# Mutational analysis of a minibinder against fission yeast prefoldin subunit 1

The starting design is a 71-residue minibinder with three helices, and it has no reliably predicted placement on its target, probable prefoldin subunit 1 of Schizosaccharomyces pombe. All structures and binding changes described here are computational predictions, not experimental observations.

Target sequence: MQNLASQIQEKAVDSQQQLRTIMVQIAAKERALKISELAKKELEDVGEDKAVYTSLGKMFMKSDLASVRTHLDAEMASLREDIEALQKKQTYHETTASNAEQHLQKIKESIS

Starting binder sequence: SDETEDGPKTPEDRELVARVNGDLLMILSGVTERPEAMRVLDRFAPYLTGPVYREFARIIDRFLAAKRAAQ

In silico complex, binder last:
Amino acid sequence: MQNLASQIQEKAVDSQQQLRTIMVQIAAKERALKISELAKKELEDVGEDKAVYTSLGKMFMKSDLASVRTHLDAEMASLREDIEALQKKQTYHETTASNAEQHLQKIKESIS
Amino acid sequence: SDETEDGPKTPEDRELVARVNGDLLMILSGVTERPEAMRVLDRFAPYLTGPVYREFARIIDRFLAAKRAAQ
């Protein structure tokens, strides 16, 4: 049997843990997005008529530039969608933690 | 042997290598010399972790060696 204050504290702790995980995930996806942006820019500068290679396992395979650009655009769009979804989860947990802390403070004030 | 001891271990770093490996090799397609290849990698360095940077340095060495062997 748990009292109300213990249940609220557990919720706050869980949300704070989720926030730490979400921040790591957002940072990783933002790094990937920046790298894809740089790659796209670099290919505009040097990829005119040059053969372009991709990796497939331990092998290096020739690819065409139009397919590469389409792939980069799709990856960037996917990364932006992922970041937006994580930012919504971040807001949810920030609000949950803030509400739990505020609720605990009201309980503390009612007891004293 | 333990060549992967310094390699990317977190899921985030492994995903980053998987996403970026192809992009990096495509940019390096016309590059034949290691100093130039490392300058390209260094432009990405602010967005990489230590393990990921070292993994890409190893990938560059293999790529350049493969290009030399094909000549």

Each variant is made from the best design so far, called the parent. Target residues are labelled as such, and all others belong to the binder.

## 1. E15->A, P35->A and F44->Y

These mutations remove a charge from helix 1 and alter two residues in helix 2, none with assignable contacts. Predicted binding trails that of the parent. The variant also lacks a dependable placement, so contacts cannot explain the decline.

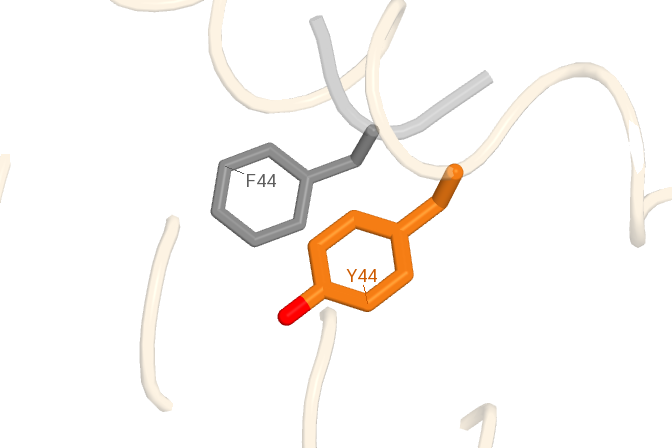
F44->Y, with the old binder overlaid on the new pose, the old side chain gray and the new orange; target residues, blue elsewhere, are too distant to draw. The close-ups each come from a single predicted structure, whose polar contacts are dashed; some don't hold up in repeat predictions, and the text doesn't count them.

## 2. D23->P, M26->A and S29->A

Helix 1 loses an acid and a long side chain, and the following loop loses a hydroxyl. None had defined partners. This binder is predicted to bind far more strongly than the parent and replaces it.

The binder now docks, with P23 against target V68 and L72, A26 against target V52 and V68, and A29 on target V52. Compact nonpolar side chains plausibly let helix 1 approach this hydrophobic patch, although no single mutation can be credited.

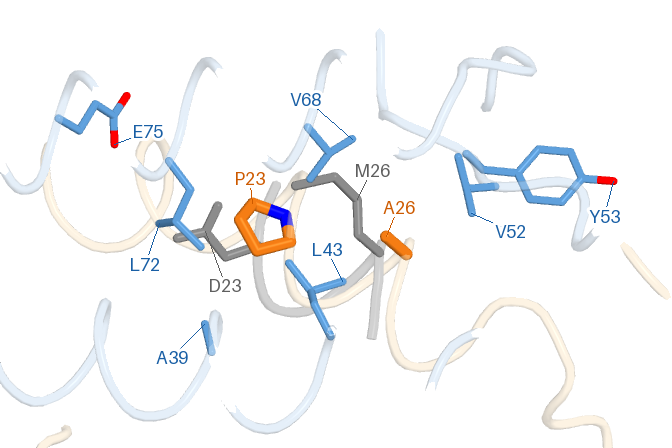
M26->A and D23->P among target residues including V52, V68 and L72.

## 3. F63->I

F63, in helix 3, rests against target Y53 and F60. With isoleucine there, computed affinity is greatly diminished.

I63 makes no lasting contact and the binder shifts, losing the salt bridge from D13 to target R31 and the hydrogen bond from N21 to target S55. The shorter, branched side chain probably cannot reach the two target rings that anchor this helix.

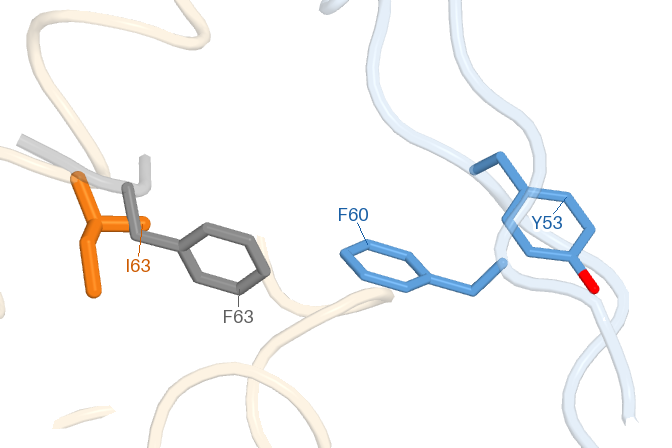
F63->I beside target Y53 and F60.

## 4. L25->F, A26->S and P51->S

In helix 1, L25 lies across target Y53, T54, S55 and F60, and A26 meets target V52 and V68. P51, in helix 3, has no regular partner. The variant will presumably bind much more weakly than the parent.

F25 only grazes the target, S26 keeps alanine's neighbours, and S51 stays clear. A poorly fitting ring or a hydroxyl buried between valines could be responsible.

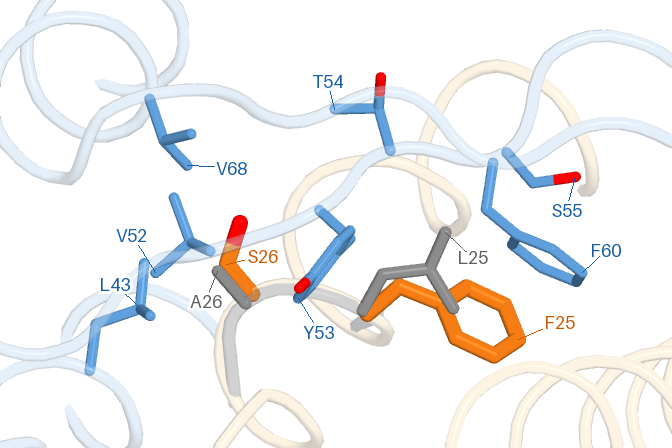
A26->S and L25->F with target residues including V52, Y53, F60 and V68.

## 5. F44->L and F63->I

F44, in helix 2, covers target I35, L38, A39 and E42, while F63 engages target Y53 and F60. Modelled binding falls far behind that of the parent.

No reliable docking remains. F63->I is very damaging alone, so this result says little about leucine at position 44.

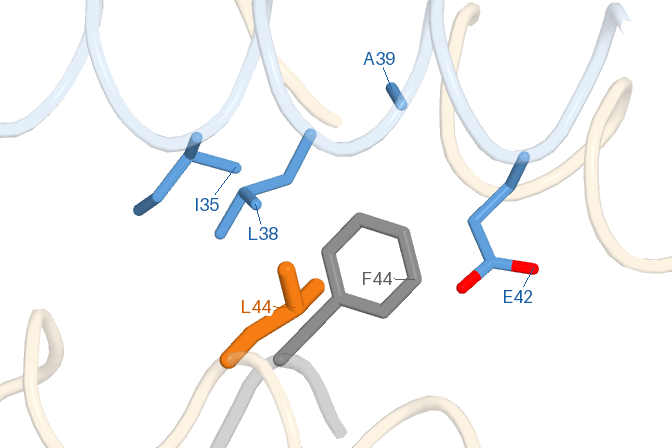
F44->L with target I35, L38, A39 and E42.

## 6. V20->F and N21->A

In helix 1, V20 touches target I35 and N21 hydrogen-bonds to target S55. This binder is expected to bind more strongly than the parent, and both mutations are carried forward.

F20 spreads over target A32, I35 and S36, while A21 gives up the hydrogen bond and only brushes target S55. Wider coverage of the target helix may help, as may removing an amide that is costly to bury. The two effects are not separated.

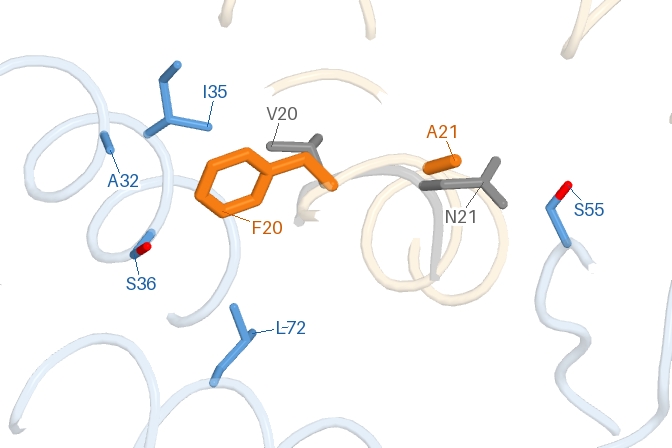
V20->F and N21->A with target A32, I35, S36, S55 and L72.

## 7. I27->D, G30->D and F63->V

I27, in helix 1, sits against target A39, E42 and L43. Loop residue G30 skims target K50, and F63 meets target Y53 and F60. Predicted affinity drops sharply.

The binder no longer has a defined placement. An aspartate facing nonpolar residues and target E42 is probably unfavourable, but losing the F63 ring could suffice to explain the drop.

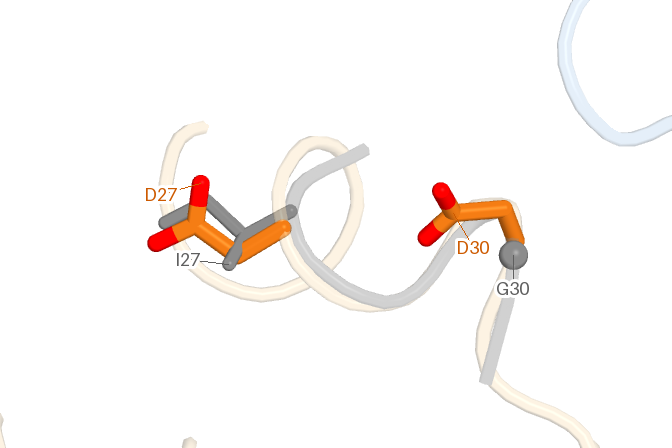
I27->D and G30->D, with the old binder overlaid on the new pose and no target residue near enough to draw.

## 8. A29->S

A29, in the loop after helix 1, leans on target V52. The serine variant is expected to bind on par with the parent and is not retained.

S29 contacts target Y53 and hydrogen-bonds to its backbone, while L25 and R62 lose their packing against target F60. The new bond may merely offset these losses and the cost of desolvating a hydroxyl.

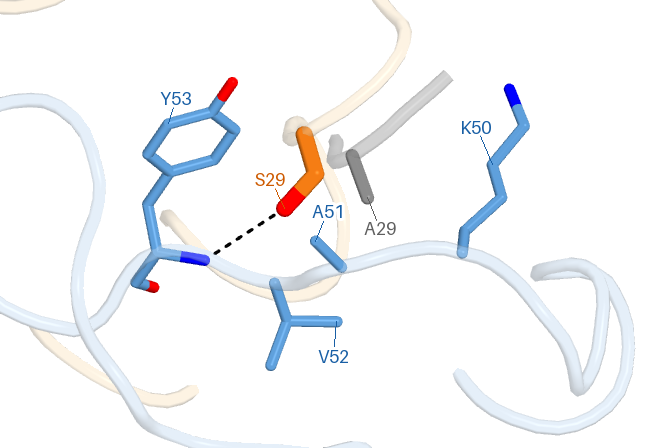
A29->S near target K50, A51, V52 and Y53.

## 9. L25->I and F44->Y

L25 contacts target T54, S55 and F60, and F44 contacts target I35, L38, A39 and E42. Computed binding resembles that of the parent, which is kept.

Y44 preserves the ring's contacts and adds a hydrogen bond to target E42. The binder shifts, taking I25 to target L56, M59 and M61 and drawing F20 off target A32 and S36. Gains and losses appear to balance.

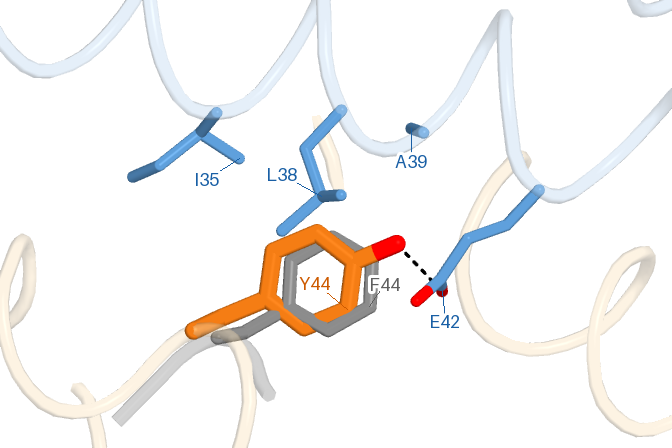
F44->Y against target I35, L38, A39 and E42.

## 10. S1->E and I59->L

S1, at the N-terminus, has no persistent contact, and I59, in helix 3, just reaches target F60. This binder is modelled to bind about as strongly as the parent, and neither mutation is kept.

E1 remains free of the target. L59 settles more closely on target F60, but L16 and F20 leave target A32, perhaps cancelling any benefit.

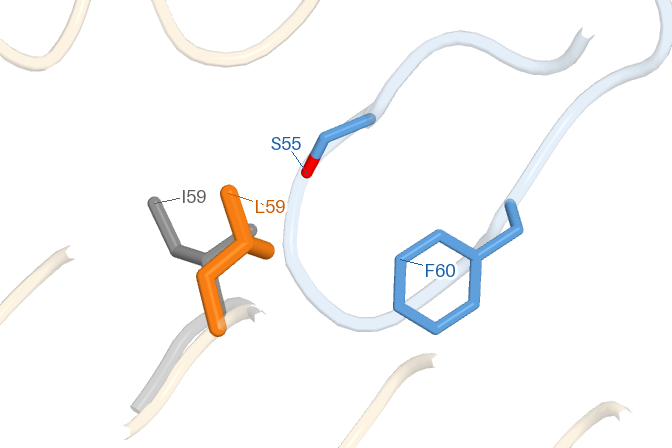
I59->L near target S55 and F60.

## 11. A66->W

A66, in helix 3, presents only a methyl group to target F60. With tryptophan, predicted affinity improves slightly, and the variant becomes the parent.

W66 reaches both target Y53 and F60, the pair that F63 also engages. The broad indole ring likely extends this aromatic cluster and buries a little more nonpolar surface.

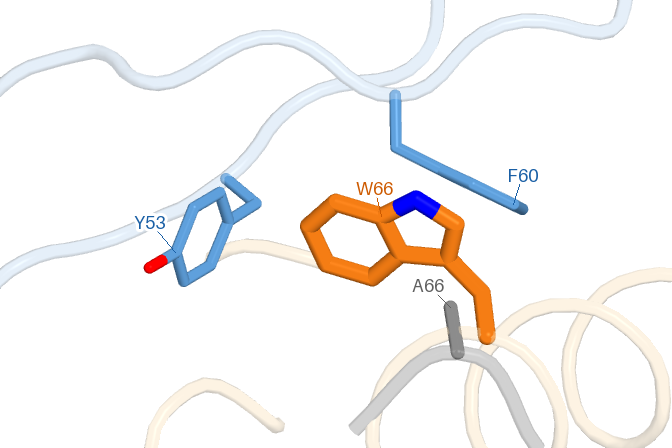
A66->W beside target Y53 and F60.

## 12. L16->V, R43->K and F44->L

L16, in helix 1, rests on target I35. In helix 2, R43 forms a salt bridge with target E42, and F44 spans target I35, L38, A39 and E42. The variant will presumably bind about as well as the parent and is set aside.

K43 keeps the salt bridge, as its charge would suggest. V16 scarcely reaches target I35, and L44 retains only target L38. The contacts do not explain why this thinner packing is tolerated.

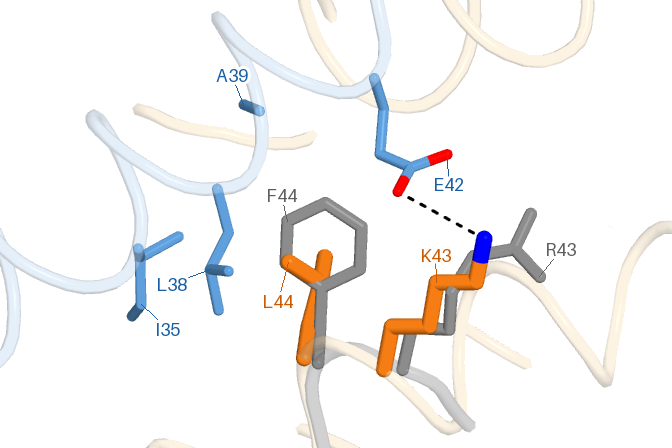
F44->L and R43->K with target I35, L38, A39 and E42.

## 13. F44->Y

Made alone, this mutation adds a hydroxyl to the ring lying on target I35, L38, A39 and E42. Predicted binding is similar to that of the parent, so F44 stays.

Y44 again hydrogen-bonds to target E42, but R19 loses its salt bridge to target E75 and approaches the like-charged target K29. The added bond must also compete with water, and apparently yields no net gain.

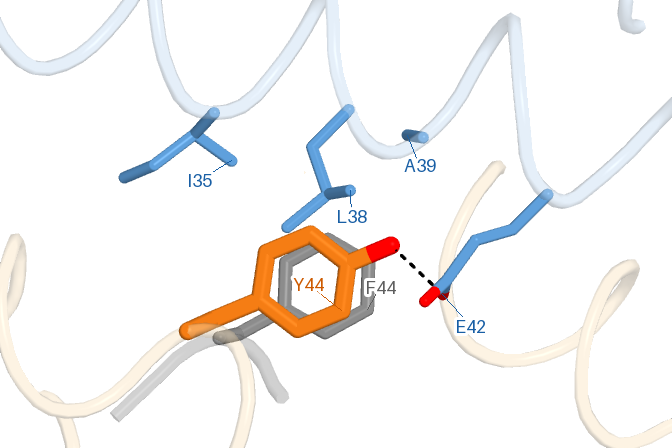
F44->Y beside target I35, L38, A39 and E42.

## 14. F20->L and G22->E

In helix 1, F20 contacts target A32, I35, S36 and L72, while G22 lies loosely along target Y53, T54 and S55. This binder is computed to bind about as strongly as the parent and does not replace it.

L20 keeps only target I35, while E22 meets target V68 and hydrogen-bonds to target H71. Either glutamate compensates for the lost packing, or the ring at position 20 is dispensable.

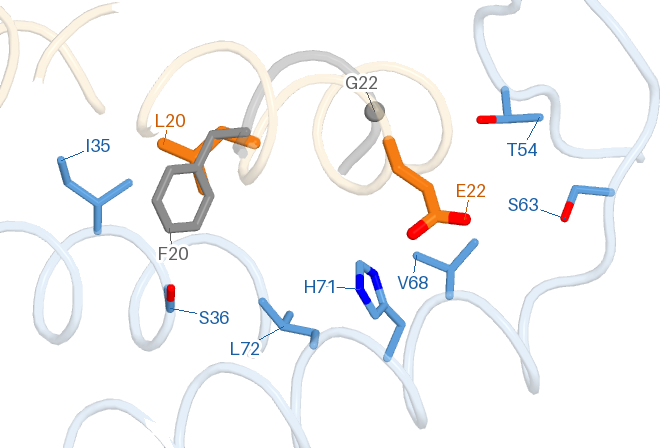
F20->L and G22->E with target residues including I35, S36, V68 and H71.

## 15. A21->L and A26->L

Two alanines in helix 1 are enlarged. A21 lightly touches target S55, and A26 sits against target V52 and V68, with a backbone hydrogen bond to target Y53. Modelled affinity is greatly reduced.

L21 presses on target S55, and L26 contacts target L43, V52, L65 and V68. However, the backbone bond disappears and A29 leaves target V52. Extra bulk, most plausibly at position 26, seems to push the binder off the target strand despite the added contacts.

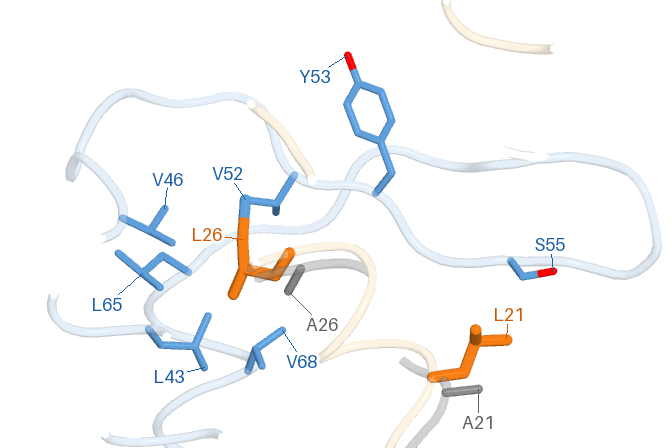
A26->L and A21->L among target residues including L43, V52, Y53, S55 and V68.

## 16. G22->Y and R43->H

G22 borders the target strand from Y53 to S55, and R43 pairs with target E42. The variant is expected to show weaker binding than the parent.

Y22 lies against target T54, V68 and H71, while H43 offers target E42 only a hydrogen bond. Losing the charge pair, which lysine preserved, is a plausible cause, although the bulk of Y22 may contribute.

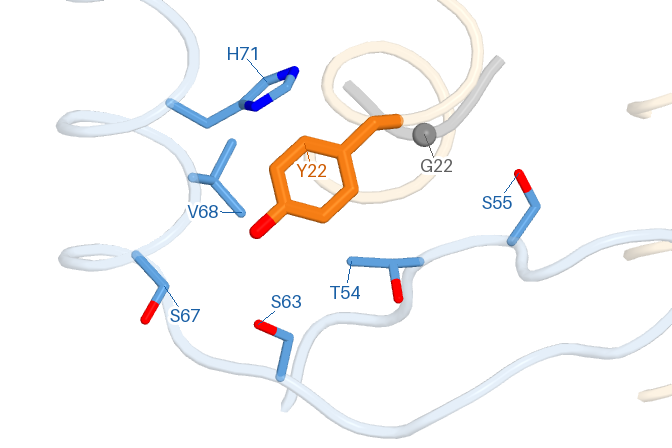
G22->Y with target residues including T54, V68 and H71.

## 17. F44->V and L48->I

F44 covers target I35, L38, A39 and E42, and L48, in the loop after helix 2, makes marginal contact with target I35. Predicted binding falls short of the parent's.

V44 reaches only target I35 and L38, and I48 remains marginal. Lost contacts are an incomplete explanation, since L44 was tolerated with fewer partners. Valine's poorer helix propensity may matter, and an effect of I48 cannot be excluded.

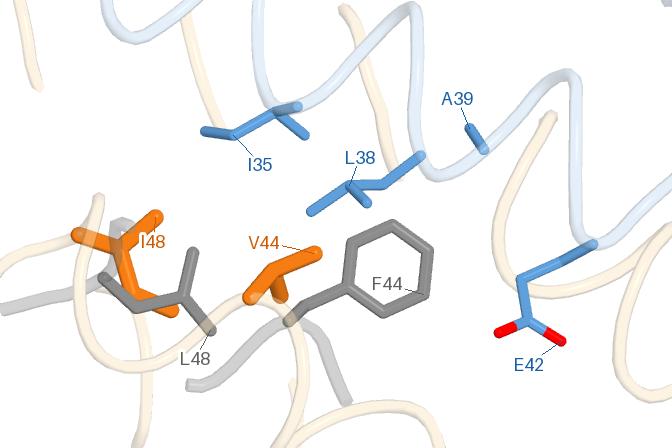
F44->V and L48->I with target I35, L38, A39 and E42.

## 18. G22->E, L25->V and A57->V

G22 skirts the target strand, L25 rests on target T54, S55 and F60, and A57, in helix 3, has no stable contact. This binder is predicted to bind about as strongly as the parent, which stands.

E22 again hydrogen-bonds to target H71, V25 meets target Y53, T54 and F60, and V57 stays outside the interface. A26 loses its packing on target V52, so the exchange appears roughly even.

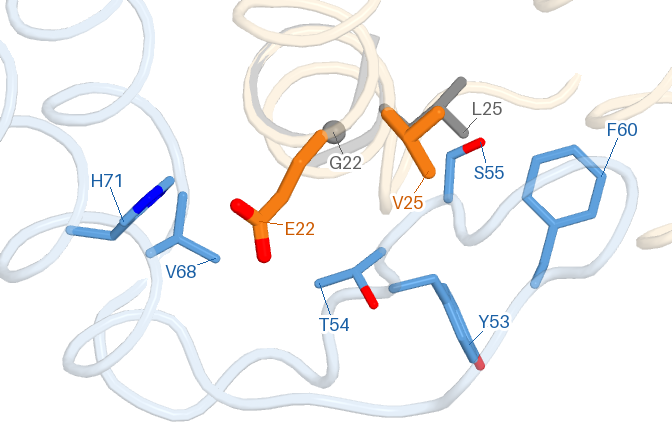
L25->V and G22->E with target residues including Y53, T54, F60 and H71.

## The best design and what the target favors

The best design is variant 11, which carries V20->F, N21->A, D23->P, M26->A, S29->A and A66->W. Its predicted binding is far better than that of the starting design, and its interface is modelled with moderate confidence.

Final binder sequence: SDETEDGPKTPEDRELVARFAGPLLAILAGVTERPEAMRVLDRFAPYLTGPVYREFARIIDRFLAWKRAAQ

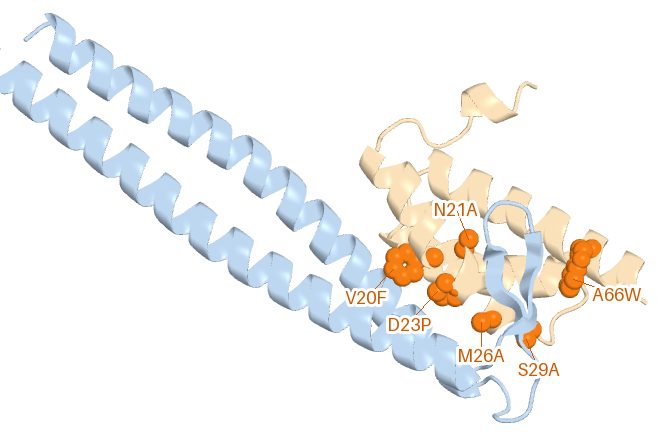
The whole final complex, with the target pale blue, the binder pale orange and side chains that differ from the start as orange spheres.

The predictions favor aromatic side chains against target Y53 and F60. F63 has the clearest individual support, and W66 adds a small gain. Near target V52, V68 and L72, they favor the compact set of P23, A26 and A29, with serine tolerated at position 29. A small residue at position 26 appears to permit the backbone bond to target Y53. Position 25 accepts leucine, isoleucine or valine in the combinations tested.

Along the target helix from A32 to L43, the modelled interface is mainly hydrophobic and is carried by L16, F20, I27, F44 and Y47. F20 and A21 are favored as a pair, and position 44 also accepts tyrosine or, in combination, leucine. Arginine or lysine at position 43 complements target E42, and R19 pairs with target E75.

The predictions argue most directly against replacing the F63 ring with a smaller, branched side chain. On evidence from combined mutations only, they also disfavor bulky or polar residues at position 26, phenylalanine at 25, aspartate at 27 and 30, valine at 44, and tyrosine at 22 together with histidine at 43.